# Mutations at the interface between a minibinder and HPr

## The starting design

The starting design was an 84-residue minibinder that laid its β-sheet against a largely helical face of a bacterial HPr family phosphocarrier protein.

Target sequence: MPRARVTIQRGAGLHARPAAEFVKLANRFTASTKVRLNGRQADAKSILGILGLGANGGAEVELEVEGEDAEPALAALRDFLETPTE

Starting binder sequence: GIKILQYIPQGKQEAAEFEVEDGKKYVLIREEDGVYLLDAETLNELLVVVFDKSKLSKYPNSIEADENLSIKEIFKIALKKVQQ

Modelled complex:
């Protein structure tokens, strides 16, 4: 079961538009992904779950991916979070 | 009617998932600069609600609303616009 600890390099973190884009990316994979922050977790395919994490830029999250395409899913989601953006 | 399926108050951020009578679902995300209405299934942005008329030209599909309205009140206005 692939896991990664990722520091969010996006300045806006995972709110509004970045959260929507992250969830859309997760939906491209059949794998399920859990995102954990400060003892809370959310399904990467749940926009309200992701928004509820309150993940700001610089936050460290854990991604845990399970499924047939888990490795490419983890790679894509990690890359999204680690790509610095405005 | 309009049913709120989930609601998240998070500091200055507020979000909710709404279901309308035909079963279609929407997500509304309130940020400091405005409110974003999304299709709940595709997560595509359908409309932006701004609180300052000068911001209307910033978005290709936007309307102005009173920033003092509740998220449900803003949703009703935004839904009416999207269904036109």
């Amino acid at each position: 079961m692939p896991r990664a600890r990722v520091t969010i390099q996006r300045g806006a973190g995972l709110h509004a538009r970045p959260a929507a884009e992250f969830v859309k990316l997760a939906n491209r994979f059949t794998a399920s992904t859990k995102v954990r922050l400060n003892g809370r977790q959310a399904d990467a395919k749940s926009i309200l779950g992701i928004l509820g994490l309150g993940a700001n830029g610089g936050a460290e999250v854990e991604l845990e991916v399970e499924g047939e395409d888990a490795e490419p899913a983890l790679a894509a989601l990690r890359d999204f979070l680690e790509t610095p953006t405005e | 009617g309009i049913k709120i399926l989930q609601y998240i108050p998070q500091g200055k951020q507020e979000a909710a998932e709404f279901e309308v009578e035909d079963g279609k679902k929407y997500v509304l995300i309130r940020e400091e600069d405005g409110v974003y209405l999304l299709d709940a299934e595709t997560l595509n942005e359908l409309l932006v609600v701004v609180f300052d008329k000068s911001k209307l030209s910033k978005y290709p599909n936007s309307i102005e609303a009173d920033e003092n309205l509740s998220i449900k009140e803003i949703f009703k206005i935004a839904l009416k616009k999207v269904q036109q």

All structures and outcomes described here were computational predictions, and none was confirmed by experiment.

From the binder's first two strands, Gln6, Ile8 and Glu17 surrounded target Leu48, with Ile8 also reaching target Gly52. On the third strand, Val27 met target Ile47, Ile29 lay against target Ala16 and Leu51, and Glu31 hydrogen-bonded to the backbone of that same alanine. Binder Tyr36, on the fourth strand, covered target Ala16 and Arg17. In the following loop, Leu43 rested on target Val23, Lys24 and Ile47, while Asn44 and Glu45 made polar contacts with target Lys24 and Arg17, respectively. This design served as the first lead, and each mutant was built on the lead of the moment.

## Q10D

Binder Gln10, on the first strand, only grazed target Leu51, Gly52 and Gly54. Introduced into the binder, Q10D left the predicted affinity essentially conserved. The shorter aspartate made no lasting contact, suggesting that the glutamine had contributed little in this setting. The starting design remained the current lead.

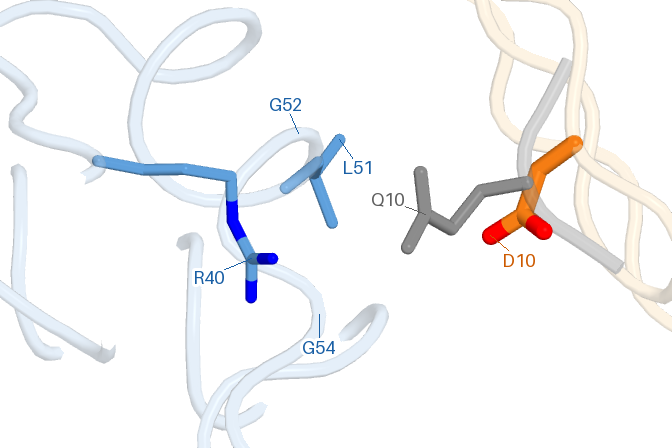
Q10D beside target Leu51, Gly52 and Gly54, with the old side chain in gray, the new one in orange and target residues in blue. In every panel, a dashed line is a polar contact in that particular model; the text counts only contacts that most of the models share.

## Q6V and V48D

Binder Gln6 leaned on target Leu48, whereas binder Val48, on the fifth strand, had no stable target contact. Relative to the current lead, the Q6V and V48D mutant was predicted to bind far worse. No reliable complex emerged. A charge at position 48 may have disturbed the binder's fold, but the two effects could not be separated.

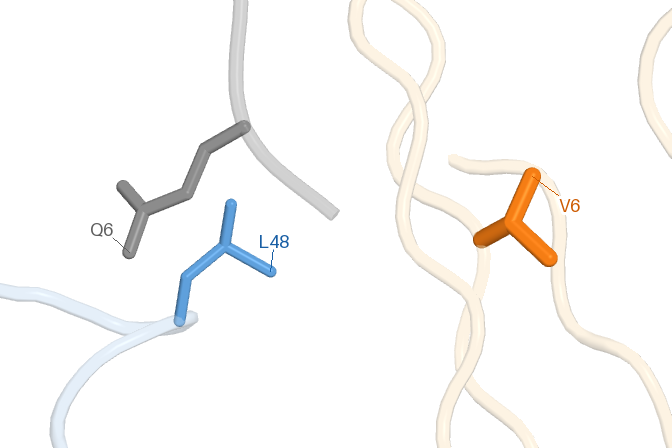
Q6V beside target Leu48, with the mutant superimposed on the earlier design's pose.

## E17V and L43E

Binder Glu17 touched target Leu48, and binder Leu43 lay over target Val23, Lys24 and Ile47. With E17V and L43E, the complex was expected to form much less readily. The binder could not be placed with confidence. One plausible cause was the cost of stripping water from a carboxylate at the largely nonpolar patch beneath position 43.

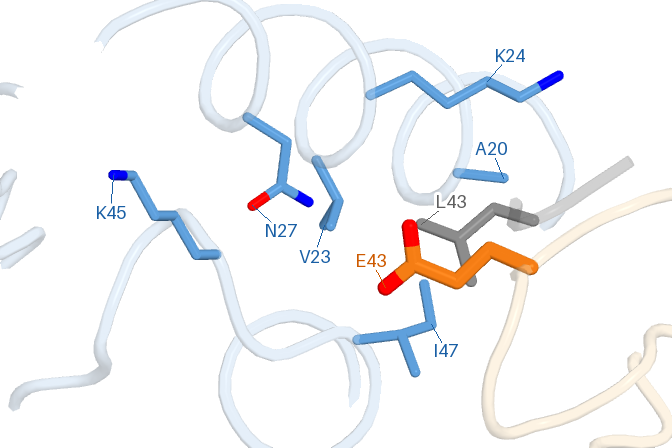
L43E among target Ala20, Val23, Lys24, Asn27, Lys45 and Ile47.

## E17L

E17L replaced the second-strand glutamate that lay against target Leu48. Against the current lead, it was predicted to leave binding about unchanged. The new leucine only brushed Leu48, so its greater hydrophobicity apparently bought no useful packing. The mutation was not kept.

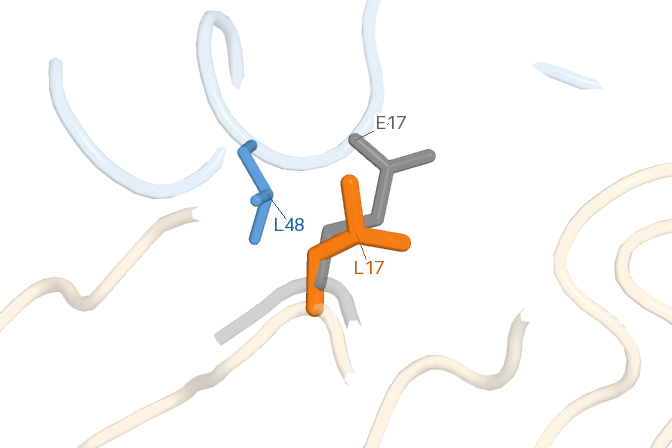
E17L beside target Leu48.

## A15S and E45G

Binder Ala15, on the second strand, lightly touched target Leu48 and Leu51, and loop residue Glu45 formed a salt bridge with target Arg17. Together, A15S and E45G compromised the computed affinity. Serine kept the faint contacts of alanine, but glycine made none. The lost charge pair was the likelier cause, although a hydroxyl beside two leucines may also have been unfavorable.

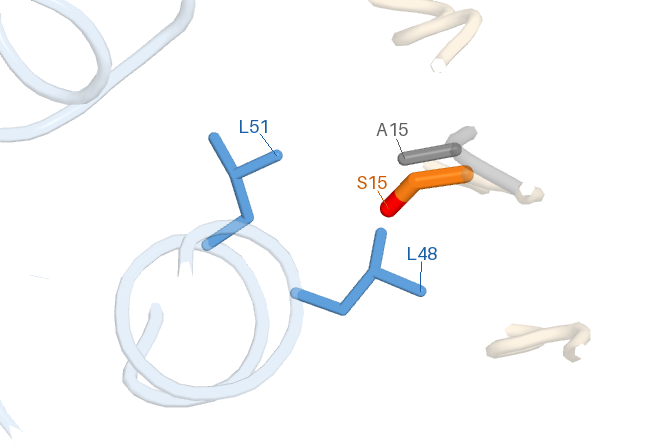
A15S beside target Leu48 and Leu51.

## Q6M and E31L

Q6M changed a binder neighbor of target Leu48, and E31L replaced the glutamate bonded to the backbone of target Ala16. In the prediction, this mutant bound far worse than the current lead. Its position on the target was uncertain. Leucine's side chain cannot accept a hydrogen bond, so an anchor may have been removed, though a contribution from the methionine could not be excluded.

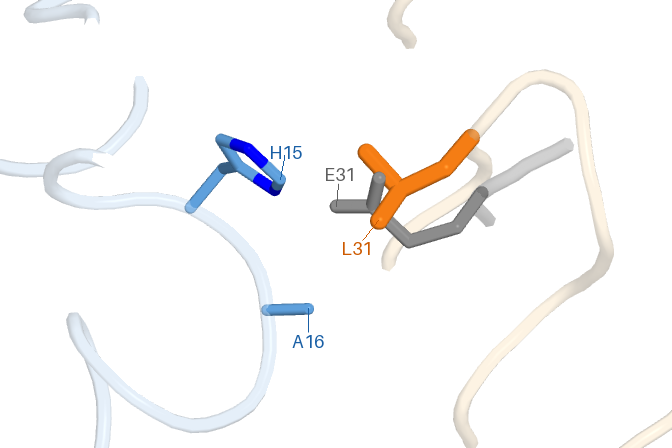
E31L beside target His15 and Ala16.

## I8W and A16V

Binder Ile8 sat against target Leu48 and Gly52, while the binder's own Ala16, on the second strand, scarcely reached that leucine. After I8W and A16V, the modelled complex formed less readily. Tryptophan kept both of isoleucine's partners, valine had no steady contact, and binder Gln10 gained a hydrogen bond to the backbone of target Leu51. These contacts did not explain the decline.

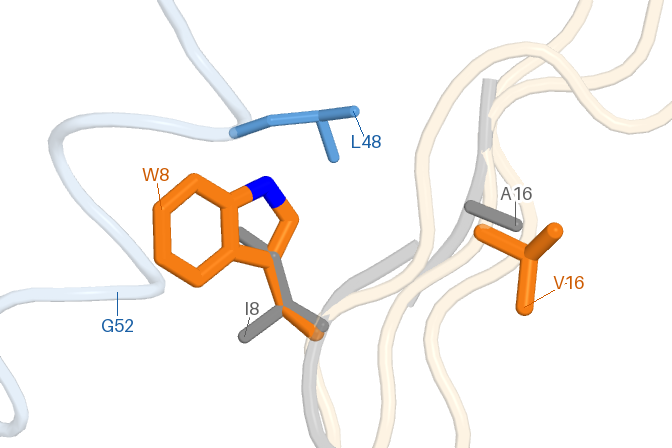
I8W and A16V with target Leu48 and Gly52.

## Q6L and L43G

Q6L altered the binder's contact with target Leu48, and L43G removed the side chain covering target Val23, Lys24 and Ile47. The pair was predicted to make a much poorer binder than the current lead. No dependable binding arrangement was found. Glycine probably uncovered the patch and loosened the loop, in keeping with a need for nonpolar bulk there, but Q6L may have shared the blame.

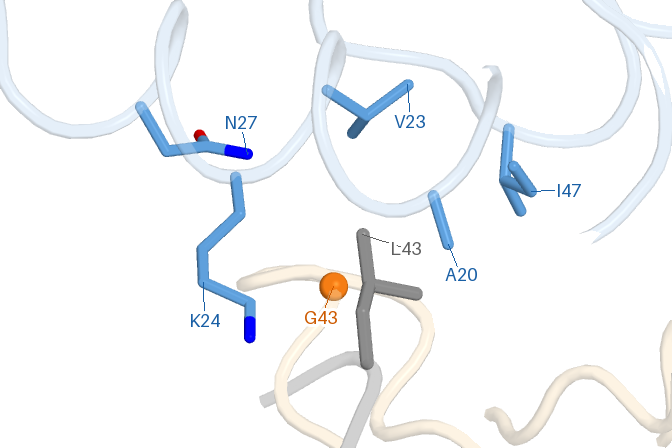
L43G among target Ala20, Val23, Lys24, Asn27 and Ile47.

## I29L and N44A

Binder Ile29 bridged target Ala16 and Leu51, and binder Asn44 hydrogen-bonded to target Lys24. Introducing I29L and N44A lowered the predicted affinity. Leu29 retained only target Ala16, and Ala44 had no stable partner. Binder Glu31 also lost its backbone hydrogen bond, although Gln10 gained one to target Leu51. Moving the branch point at position 29 may have shifted the sheet's seating, while the alanine removed a polar tether.

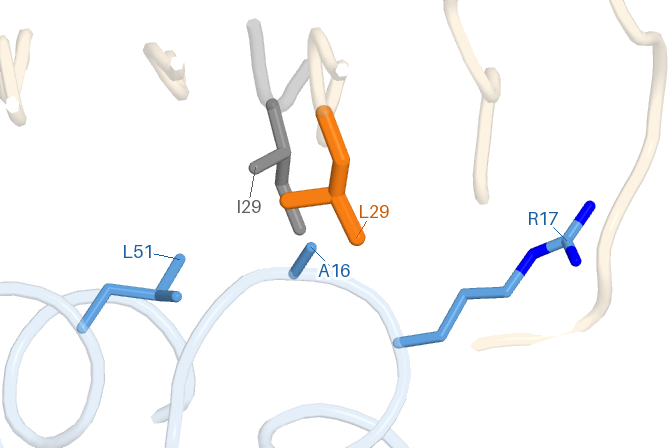
I29L with target Ala16, Arg17 and Leu51.

## Q13R and Y59M

Binder Gln13, on the second strand, just reached target His15, and loop residue Tyr59 skimmed target Arg17. Relative to the current lead, the Q13R and Y59M mutant was predicted to bind better. Arg13 lay against His15 and hydrogen-bonded to it, and binder Gln10 gained a bond to the backbone of target Gly52. Met59 remained marginal, so the long reach of arginine seemed the likelier explanation, although it was not tested alone. Both mutations were carried forward.

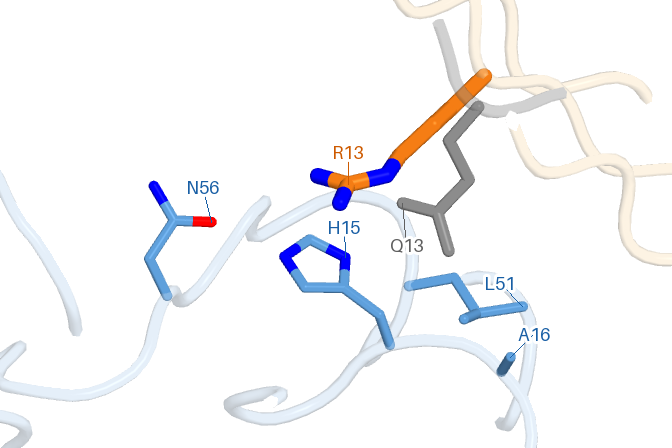
Q13R with target His15, Ala16, Leu51 and Asn56.

## A15F

A15F enlarged the binder alanine that had only glancing contact with target Leu48 and Leu51. Upon this mutation, the complex was expected to form more readily. Phe15 settled against Leu51, and its ring probably filled nonpolar space that neither alanine nor serine could span. This mutant became the current lead.

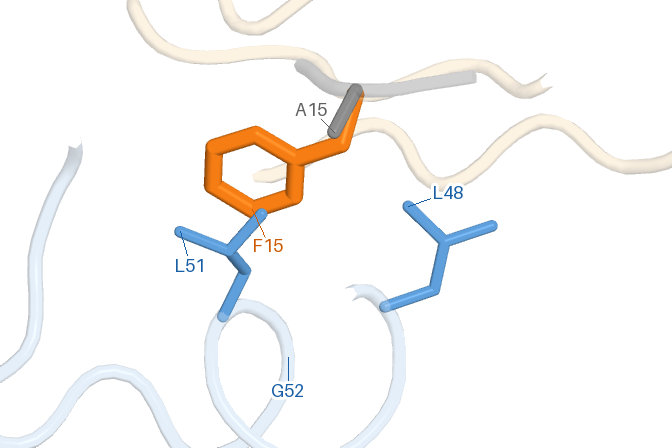
A15F with target Leu48, Leu51 and Gly52.

## Y36E and E45W

Binder Tyr36 covered target Ala16 and Arg17, and binder Glu45 paired with the same arginine. Against the current lead, Y36E and E45W were predicted to leave a far poorer binder. Glu36 merely grazed Ala16, Trp45 did little more at Arg17, and binder Glu31 lost both its hydrogen bond and its packing with Ala16. Removing the tyrosine ring and the salt bridge together seemed to undo this whole part of the interface.

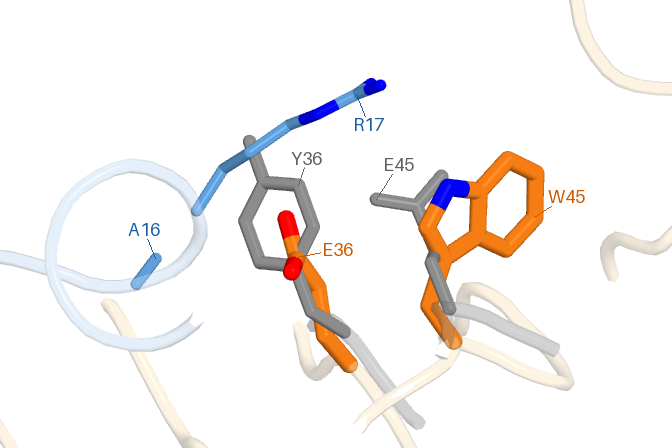
Y36E and E45W beside target Ala16 and Arg17.

## Q6E and V27Y

Binder Gln6 and Val27 contacted target Leu48 and Ile47, respectively. Introduced together, Q6E and V27Y improved the computed affinity. Glu6 stayed on Leu48, while Tyr27 spanned both target residues. Binder Glu31 gained contact with target His15, and Gln10 gave up a backbone hydrogen bond to target Leu51. Broader coverage by the aromatic ring plausibly helped, but its share was not isolated. Both mutations entered the current lead.

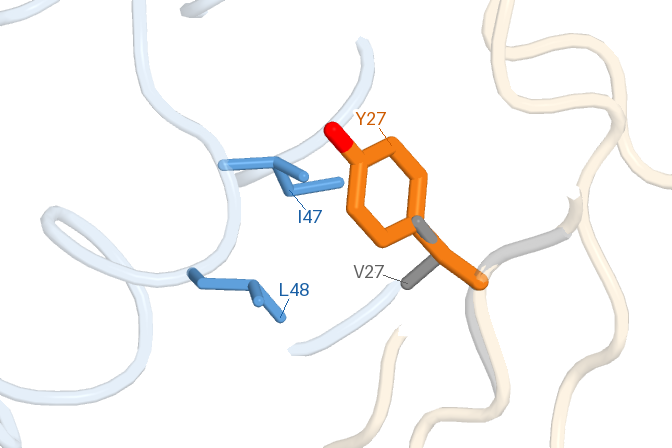
V27Y beside target Ile47 and Leu48.

## F15A and M59Y

F15A and M59Y restored two starting residues, replacing the phenylalanine on target Leu51 and the methionine at the edge of target Arg17. The mutant was predicted to bind worse than the current lead. Tyr59 now rested on Arg17, but Ala15 hardly reached target Leu48 and Leu51. The added contact apparently failed to offset the missing phenylalanine, whose benefit A15F had shown in isolation.

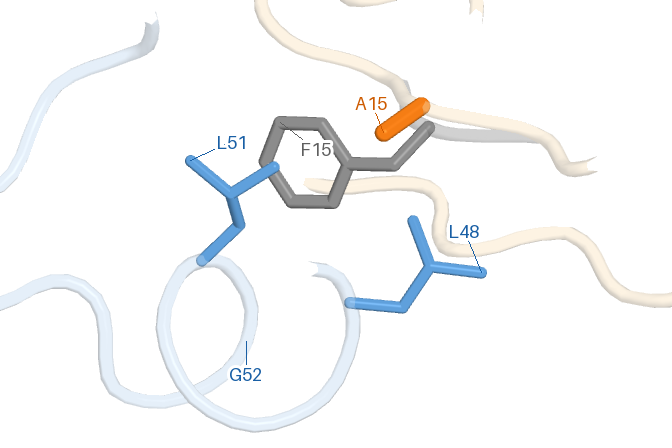
F15A with target Leu48, Leu51 and Gly52.

## Q10N and R13A

In the current lead, Gln10 touched target Gly52 and hydrogen-bonded to its backbone, while Arg13 lay on target His15. With Q10N and R13A, the modelled complex formed far less readily. Asn10 only skimmed target Leu51 and Gly52, and Ala13 had no lasting contact. Both side chains were probably too short. Shortening position 10 had been neutral in Q10D, but that was before the bond to Gly52 existed.

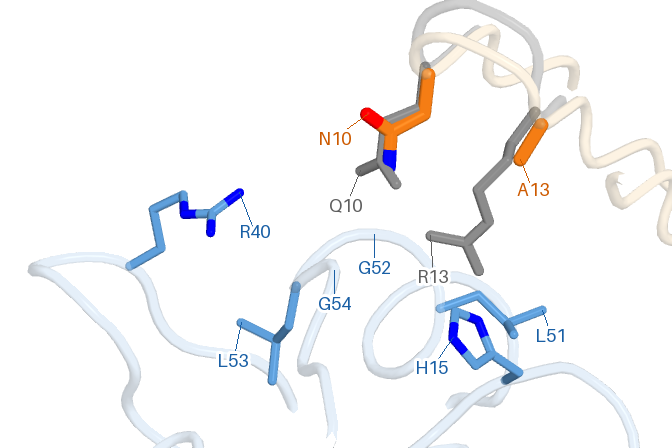
Q10N and R13A with target His15, Arg40 and Leu51 through Gly54.

## E31M

Binder Glu31 contacted target His15 and Ala16 and hydrogen-bonded to the latter's backbone. E31M alone was predicted to leave a much poorer binder than the current lead. Methionine kept the His15 contact but lost Ala16, and binder Arg13 came away from His15. The carboxylate, well suited to an exposed backbone amide, therefore appeared to hold neighboring contacts in register.

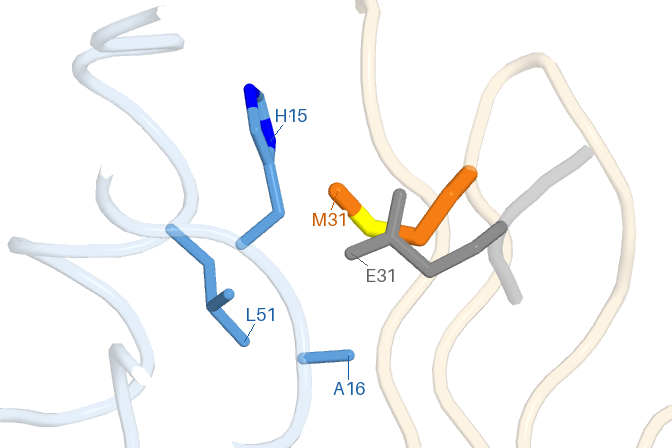
E31M with target His15, Ala16 and Leu51.

## R13E and L38V

R13E reversed the charge of the binder residue on target His15, and L38V shortened a fourth-strand leucine that lightly touched target Ala20 and Ile47. The predicted affinity was severely compromised. No trustworthy placement was obtained. Glutamate may have forfeited the histidine contact and repelled binder Glu31, although the smaller valine could also have mattered.

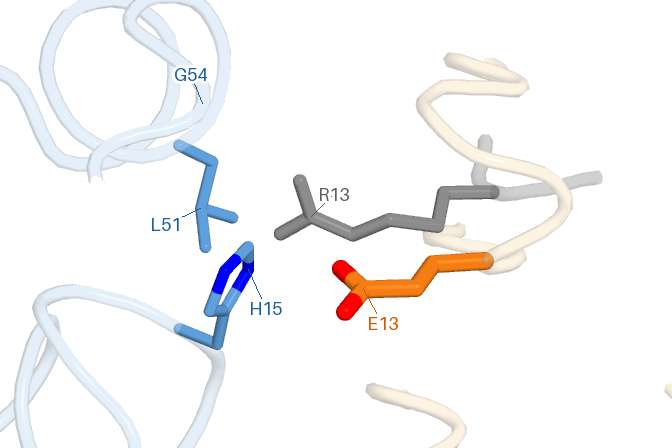
R13E with target His15, Leu51 and Gly54.

## E31L and D52S

E31L replaced the binder glutamate at target His15 and Ala16, and D52S changed a loop aspartate with no steady target contact. Relative to the current lead, the mutant was expected to bind far worse. The complex could not be modelled reliably. Given the effect of E31M, loss of the backbone hydrogen bond was the most economical explanation.

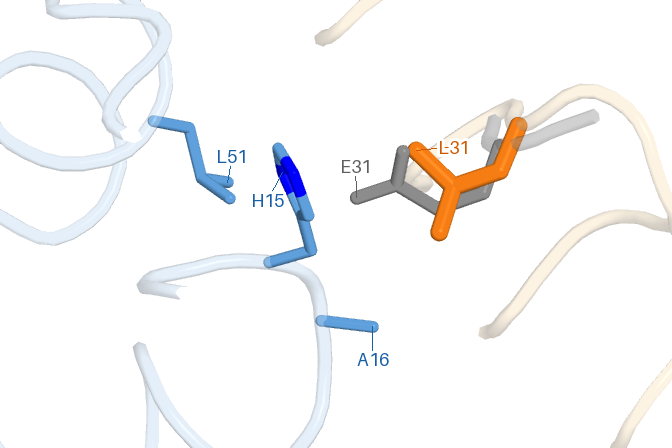
E31L with target His15, Ala16 and Leu51.

## The final design and the preferences of the target

The best design was the lead that emerged from Q6E and V27Y, which also carried Q13R, A15F and Y59M. It was predicted to bind far better than the starting design, and its interface was modelled with confidence.

Final binder sequence: GIKILEYIPQGKREFAEFEVEDGKKYYLIREEDGVYLLDAETLNELLVVVFDKSKLSKMPNSIEADENLSIKEIFKIALKKVQQ

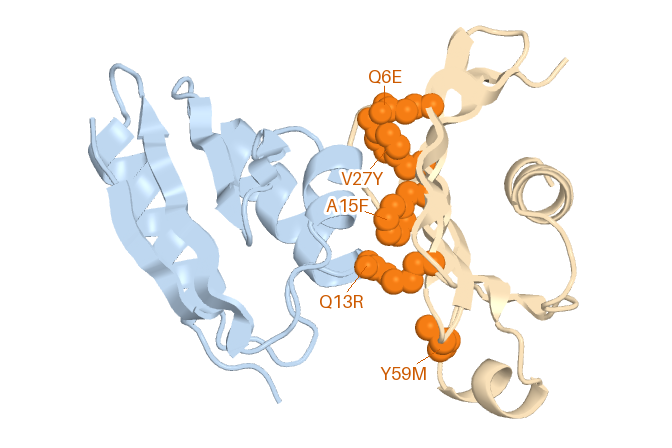
The final complex, with the target in pale blue, the binder in pale orange and side chains that differ from the start as orange spheres.

The predictions favored broad nonpolar coverage of target Ile47, Leu48 and Leu51. Phenylalanine at binder position 15 had the clearest support, joined by tyrosine at 27, isoleucines at 8 and 29, and a leucine at 43 that extended the cover to target Val23 and Lys24. Hydrophobicity alone was insufficient: leucine at binder position 17 added nothing, and the mutant with tryptophan at 8 fared worse. Position 6 accepted glutamine or glutamate, while its nonpolar replacements fared badly, though always alongside another mutation.

Around this center, the predictions favored specific polar partners, above all a glutamate at binder position 31 for the backbone of target Ala16. They also favored a long arginine at 13 for target His15, glutamine at 10 for the backbone of target Gly52, tyrosine at 36 and glutamate at 45 for target Arg17, and asparagine at 44 for target Lys24. The change most clearly to be avoided was a nonpolar side chain at 31. On the less direct evidence of paired mutations, the predictions also disfavored acidic residues at binder positions 13, 36 and 43, and truncation of the side chains at 13, 43, 44 and 45.